Q: The surface this antibody Fv covers is a mostly helical patch of small ribosomal subunit protein eS17 from Methanopyrus kandleri, where tyrosines and aliphatic side chains lie among charged ones.

The target sequence: MGKVRPTFVKRPAREIVEKYEEYLTTDFEHNKKVVEIVARPKTKKLRNMIAGYVTHLMRLKERQREEGTE

The starting binder: VH: EVQLVQSGAEVKKPGASVKVSCKASGYTSTRYVMHWVRQAPGQGLEWIGGISELLGVTKYRRKFQGRVTMTADTSTSTVYMELSSLRSEDTAVYYCTRSHLNPFSPDEGYWGQGTLVTVSS VL: DVQVTQSPSSLSASVGDRVTITCRSSQSINGPFGIYSLSWYLHKPGKAPQLLIYGASNRASGVPDRFSGSGSGTDFTLTISSLQPEDFATYYCLQRDLMILTFGQGTKVEIK

Modelled complex:
């Protein structure tokens, strides 16, 4: 999960966050369900990779939000 | 197999609130969204909002934001819609309807029988 | 916000006529993930709406063969190949984006 992700993971993940952020959280298990529904990845491995990056992006947004309020 | 049963008709005065219930029988999955849709006399179908327990989200049409609240009671398989600050224009038949979160599922087309809400002086 | 427009708003036809109703969505169902859907409903006064077509072209269970749906992207069509007396109703298209529903304004079909 901490490794560089290929474009076929990063691009869908950014699009999911851009369009469906209000359905996402910082919890991987929750985001995994959202990714399954909106992107319908062909394999569980691909789903988990996309969800991992989505969760990373959401955690990054949360950290930026906390820094901005100070 | 799935049946959606709504609470009975209501007559309200302007300014009041109404709470309508929708009970799902045969409901066995949280992969659905329960929606509320209304039709005022001489008007088309109008989406009010929907609630999904799986996604943990409630969505309202912007027009109703601030006047509508949707809640779910999973123990009774019942969804509620409360509409406040009622006006005569809110007179309508209110329907609950269920959609599957997977847009390609054939498991669609379930509607409650409708609840007439009349707002009059 | 998605806009969904039906044409025509109303029509009069005779039993046996071929009827075509169109629906145009401001948002393509060919979006990046293909999760948007388009459905057609029949609605009669005093009854709940009845699903006719889901996924743009799939007939719902129990719906007669005379009803068919077609289209993709932003433009969709409901066709009734031979109008029957029971088809006098108002027809709605419905575009769905996950939890958000957008109905067309409806097409009233009147029998001459």

How do they meet?

A: All structures and binding outcomes here are computed, and none has been measured. H: and L: mark the binder's heavy and light chains, target residues have no prefix, and numbering is sequential along each chain. H:L55, H:V57, H:K59, L:L98 and L:M99 surround Y23, CDR-L1 and L:L98 cover Y20 and V38, and CDR-H3 reaches I37 and R40. Each design is compared with its parent, the best so far.

Q: Estimate whether L:G34N improves, impairs or maintains binding.

A: It is predicted to maintain binding, and the parent stays. This CDR-L1 glycine only grazes R40, and asparagine finds no steady partner. Elsewhere, H:R31 gains a salt bridge with E36, without evident benefit.

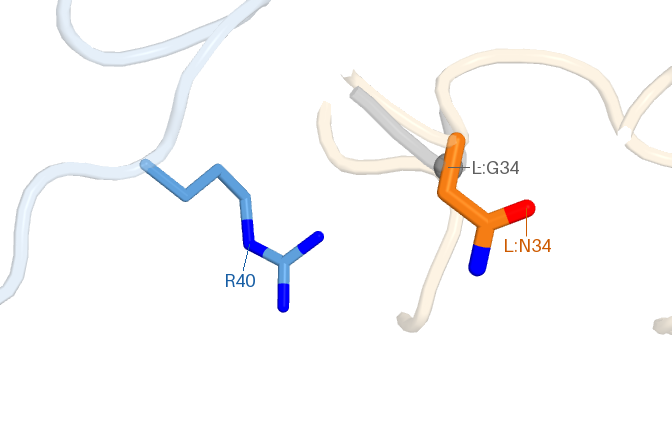
L:G34N beside R40, with the old side chain gray, the new one orange and the target blue. These views use one predicted model apiece and draw its polar contacts as dashes; a bond that most other predictions lack is treated as absent in the text.

Q: How does L:L98I + L:M99L change binding?

A: It is predicted to erode binding severely, and is dropped. In the parent's CDR-L3, L:L98 lies against Y20, Y23 and V38, and L:M99 against Y23. The new design cannot be placed reliably on the target, so contacts cannot explain why such conservative substitutions cost so much.

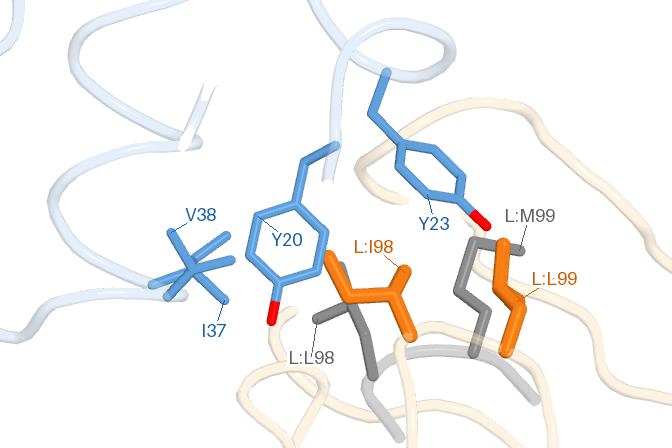
L:L98I + L:M99L with target Y20, Y23, I37 and V38.

Q: If we make H:V57R + L:F33L, do we lose affinity?

A: Yes, predicted affinity falls, so the parent stays. In CDR-H2, arginine keeps valine's contact with Y23 and hydrogen-bonds to the E22 backbone. In CDR-L1, leucine retains I16 and Y20 but loses phenylalanine's reach to E15, V38 and A39. That smaller footprint may be the cost, though neither substitution is isolated.

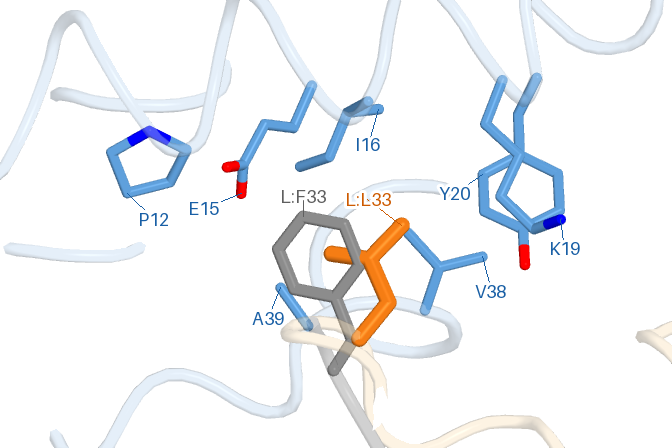
L:F33L with target E15, I16, Y20, V38 and A39.

Q: H:V57Y, good idea or bad idea for binding?

A: Neither, really. Modelled binding holds steady, and valine stays. Tyrosine still meets Y23 and adds packing and a hydrogen bond with E22. However, H:K59 stops packing against those residues, which suggests one contact is traded for another.

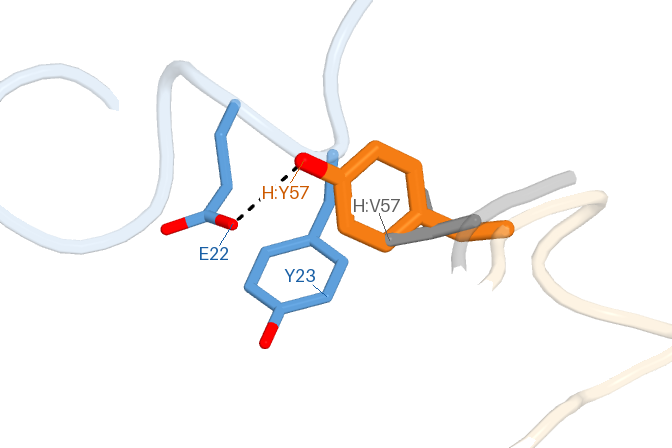
H:V57Y with target E22 and Y23.

Q: Does H:L54Y + L:P32E + L:M99L improve complementarity?

A: Yes, predicted binding improves, and this becomes the parent. In CDR-H2, the larger tyrosine rests against K33 and I37, which leucine only brushes. L:P32 hardly reaches E15, whereas glutamate forms a salt bridge with R11, despite E15's like charge nearby. L:L99 keeps methionine's Y23 contact. Together these apparently outweigh L:F33 loosening from I16 and V38 and L:D97 losing its salt bridge with K19.

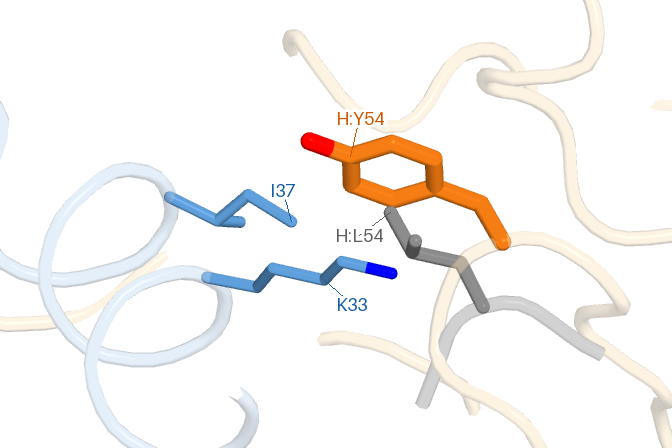
H:L54Y with target K33 and I37.

Q: What is your estimate for H:V57M + L:G34D + L:I35P?

A: It is expected to bind better, and all three substitutions carry forward. Methionine, longer than valine, extends from Y23 to H30. Aspartate exchanges glycine's backbone hydrogen bonds with V38 and R40 for a salt bridge with K19. Proline gives up isoleucine's packing against I37 and V38 and its backbone bond to Y20, while H:Y54 gains a backbone bond to K33. The credit belongs to the set.

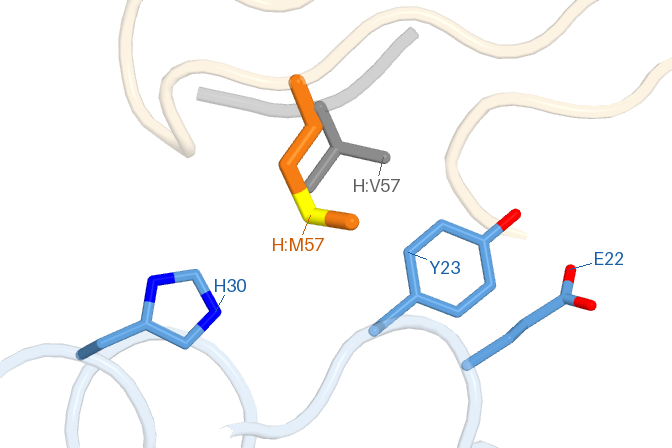
H:V57M with target E22, Y23 and H30.

Q: Explain briefly how H:K59Y + L:L98R + L:L99Y changes binding.

A: It sharply erodes predicted binding and is discarded. The parent's H:K59 pairs with E22 and leans on Y23, both leucines touch Y23, and L:L98 also covers Y20 and V38. No dependable bound arrangement emerges afterward. Losing the salt bridge, burying a charge or crowding Y23 could each contribute.

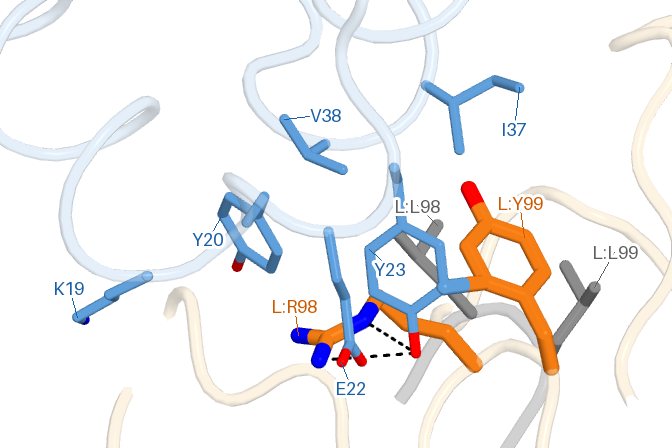
L:L98R + L:L99Y with target Y20, Y23, I37 and V38.

Q: Do we lose affinity with H:R31N + H:Y54E + L:F33W?

A: Yes, computed affinity falls, and the parent stands. In CDR-H1, asparagine loses arginine's salt bridge with E36. Glutamate keeps the backbone bond to K33 but lacks tyrosine's packing against K33 and I37. Tryptophan settles against P12 and A39, where phenylalanine has only glancing contacts, but this seemingly cannot offset the losses.

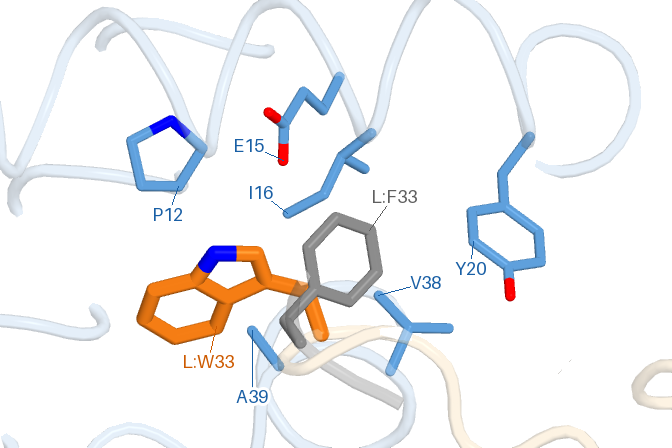
L:F33W with target P12, E15, I16, Y20, V38 and A39.

Q: Is H:R31N + H:M57V + H:N102Y a good or bad idea?

A: Neither, as predicted binding holds steady, and none is kept. Asparagine again gives up the E36 salt bridge, and valine touches Y23 without reaching H30. In CDR-H3, tyrosine lies against E36 and I37, whereas H:N102 only skims I37 and R40. Added packing may balance the losses.

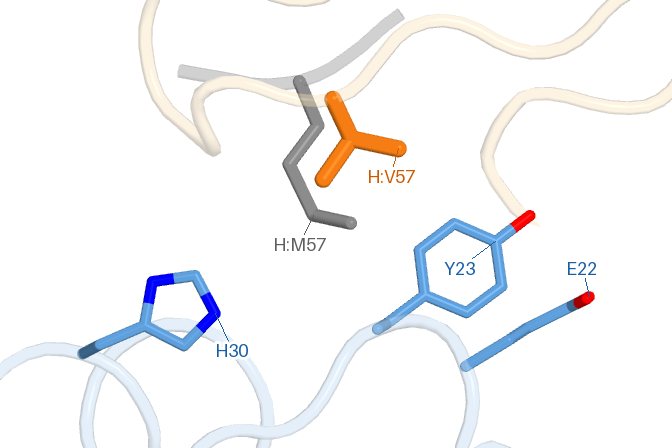
H:M57V with target E22, Y23 and H30.

Q: Does H:R31K + H:S99Q + L:D97N improve the fit?

A: No, modelled binding is unchanged, and so is the parent. Lysine preserves the charge pairing with E36, and H:99 has no lasting contact either way. L:N97 makes a backbone hydrogen bond to Y23, which aspartate merely brushes. CDR-L1 gains contacts with K19 and Y20, while H:F104 leaves R40.

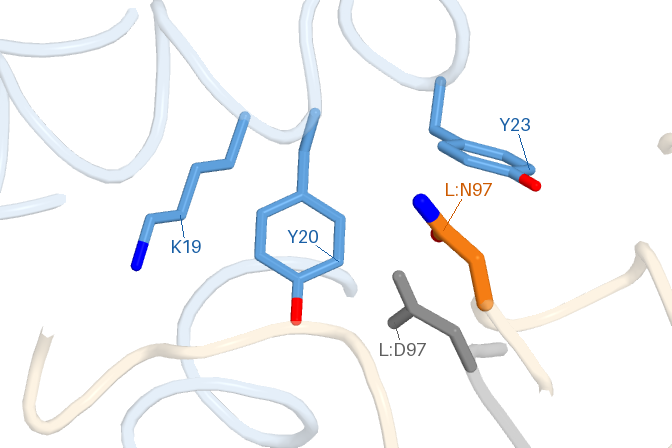
L:D97N with target K19, Y20 and Y23.

Q: Would H:M57Q + H:F104D improve, impair or maintain binding?

A: Predicted binding improves slightly, giving a new parent. Glutamine keeps methionine's packing against Y23 and H30, and its amide adds hydrogen bonds to H30 and the Y23 backbone. In CDR-H3, aspartate replaces phenylalanine's packing against R40 with a salt bridge. H:L55 also reaches H30.

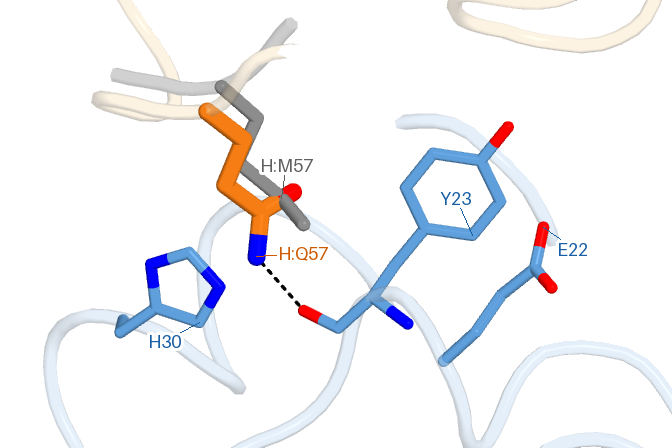
H:M57Q with target E22, Y23 and H30.

Q: What does H:T58I + L:L98I do to binding?

A: It leaves predicted binding as is, and is not adopted. H:58 has no steady contact before or after. L:I98 keeps Y20, Y23 and V38 and adds I37, which H:Y54 releases. Isoleucine is thus tolerated beside L:L99 here, so that pair's earlier failure seems to depend on the surrounding sequence.

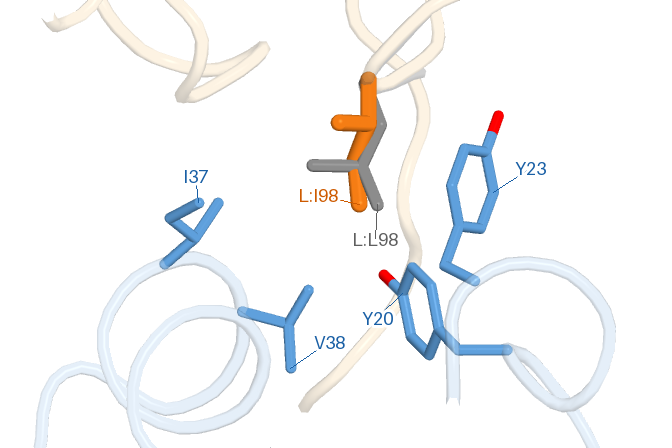
L:L98I with target Y20, Y23, I37 and V38.

Q: If we make H:P106L, does affinity drop?

A: No, affinity is expected to hold, and the parent stays. Neither residue at this CDR-H3 position engages the target. The salt bridges with E36 and R40 disappear, while L:D34 bonds to Y20 and L:P35 meets R40, so those bridges may be replaceable.

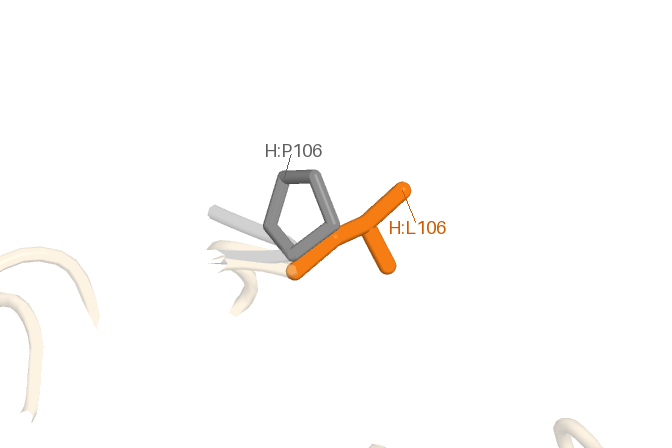
H:P106L, with no target residue near enough to draw.

Q: L:A56T, good or bad for binding?

A: Neither. Computed binding stays level, and alanine remains. Both side chains at this CDR-L2 position sit away from the target. Elsewhere, L:F33 gains a backbone bond to K19 and L:D97 loses its own to Y23.

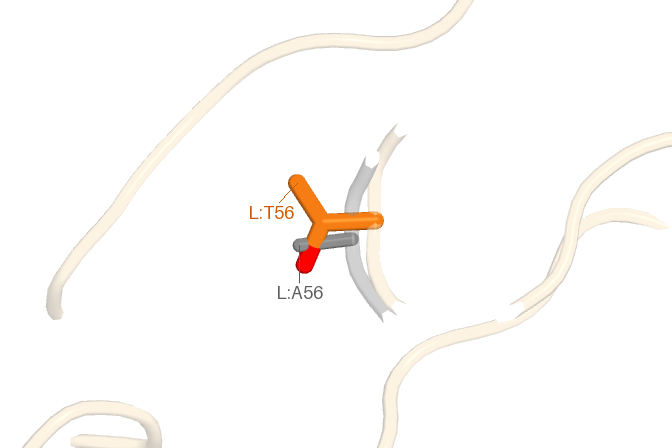
L:A56T, with no target residue within drawing range.

Q: Does H:Q57M improve complementarity?

A: No, predicted binding is about the same, and glutamine stays. Methionine covers Y23 and H30 without the amide's hydrogen bonds, so these appear to add little. That hints that H:F104D contributes to the earlier gain, though the difference is slight.

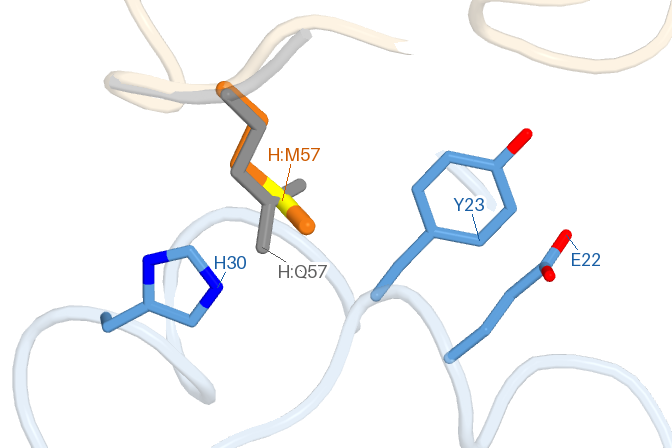
H:Q57M with target E22, Y23 and H30.

Q: Estimate the effect of L:N30D + L:D97S.

A: It is expected to maintain binding, and the parent is retained. L:30 has no stable partner with either residue. Serine keeps aspartate's backbone hydrogen bond to Y23, a bond asparagine also makes, suggesting that L:97 needs no charge here.

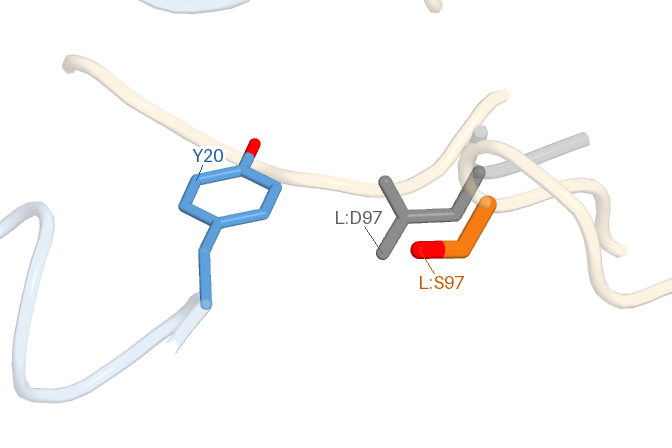
L:D97S with target Y20.

Q: How does L:D34S change binding?

A: It boosts predicted binding slightly and is kept. The salt bridge with K19 gives way to a hydrogen bond with Y20, and L:D97 trades its Y23 bond for packing against Y20. Aspartate can also bond to Y20, so the benefit may come from serine's smaller size or neutrality.

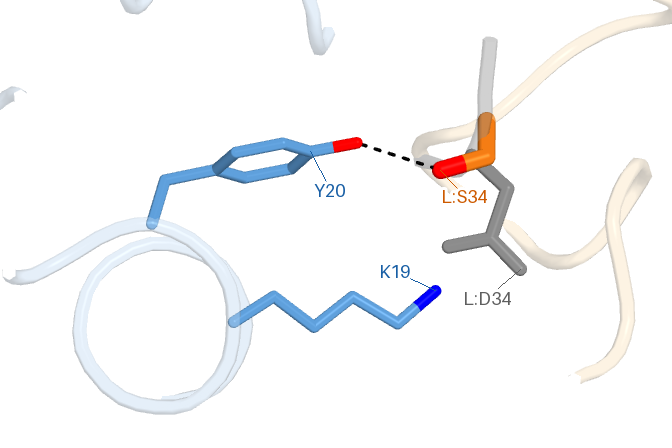
L:D34S with target K19 and Y20.

Q: With H:R31K + L:E32R + L:S34D, do we lose affinity?

A: Yes, modelled affinity falls, and the parent stands. Lysine keeps the E36 salt bridge and adds I37. The charge reversal at L:32 gains a salt bridge with E15 and some packing, but turns attraction to R11 into repulsion. Aspartate regains K19 while keeping Y20, yet undoes a slightly favorable substitution. The light-chain changes are plausible causes, though neither is isolated here.

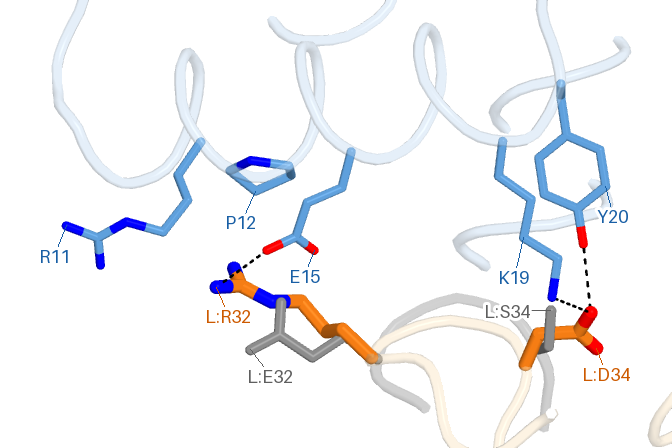
L:E32R + L:S34D with target R11, P12, E15, K19 and Y20.

Q: Which design is best overall?

A: The one carrying H:L54Y + H:V57Q + H:F104D + L:P32E + L:G34S + L:I35P + L:M99L relative to the start. It is predicted to bind far better than the starting binder, with a confidently modelled interface.

Its sequence: VH: EVQLVQSGAEVKKPGASVKVSCKASGYTSTRYVMHWVRQAPGQGLEWIGGISEYLGQTKYRRKFQGRVTMTADTSTSTVYMELSSLRSEDTAVYYCTRSHLNPDSPDEGYWGQGTLVTVSS VL: DVQVTQSPSSLSASVGDRVTITCRSSQSINGEFSPYSLSWYLHKPGKAPQLLIYGASNRASGVPDRFSGSGSGTDFTLTISSLQPEDFATYYCLQRDLLILTFGQGTKVEIK

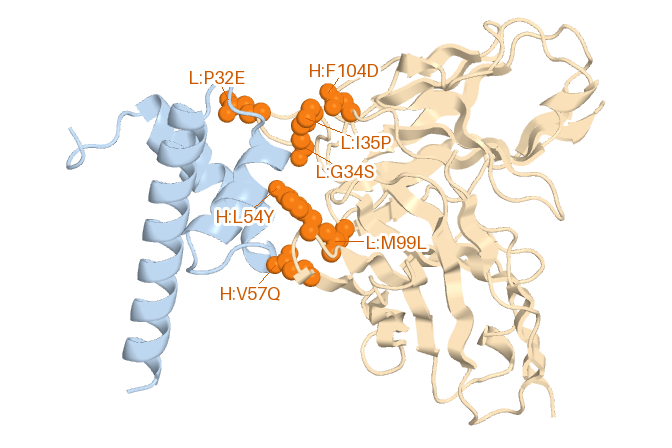
The whole final complex, with the target pale blue, the binder pale orange and side chains that differ from the start as orange spheres.

Q: What does this target want from a binder?

A: The predictions favor nonpolar cover over Y20, Y23, I37 and V38, supplied by leucines at L:98, L:99 and H:101. Around that core, they favor an aromatic ring at H:54 against K33 and I37, phenylalanine at L:33, and lysine at H:59 beside E22 and Y23. A flexible glutamine or methionine suits H:57, and a small, neutral hydrogen-bonding residue suits L:34.

At the rim, they favor opposite charges: L:E32 facing R11, H:D104 facing R40, and arginine or lysine at H:31 facing E36. Most of these preferences come from combined substitutions, and an extra salt bridge or hydrogen bond does not guarantee better predicted binding. The designs to avoid are those that bring charge and bulk into the CDR-L3 core, strip packing from H:54 or L:33, or place a positive charge beside R11.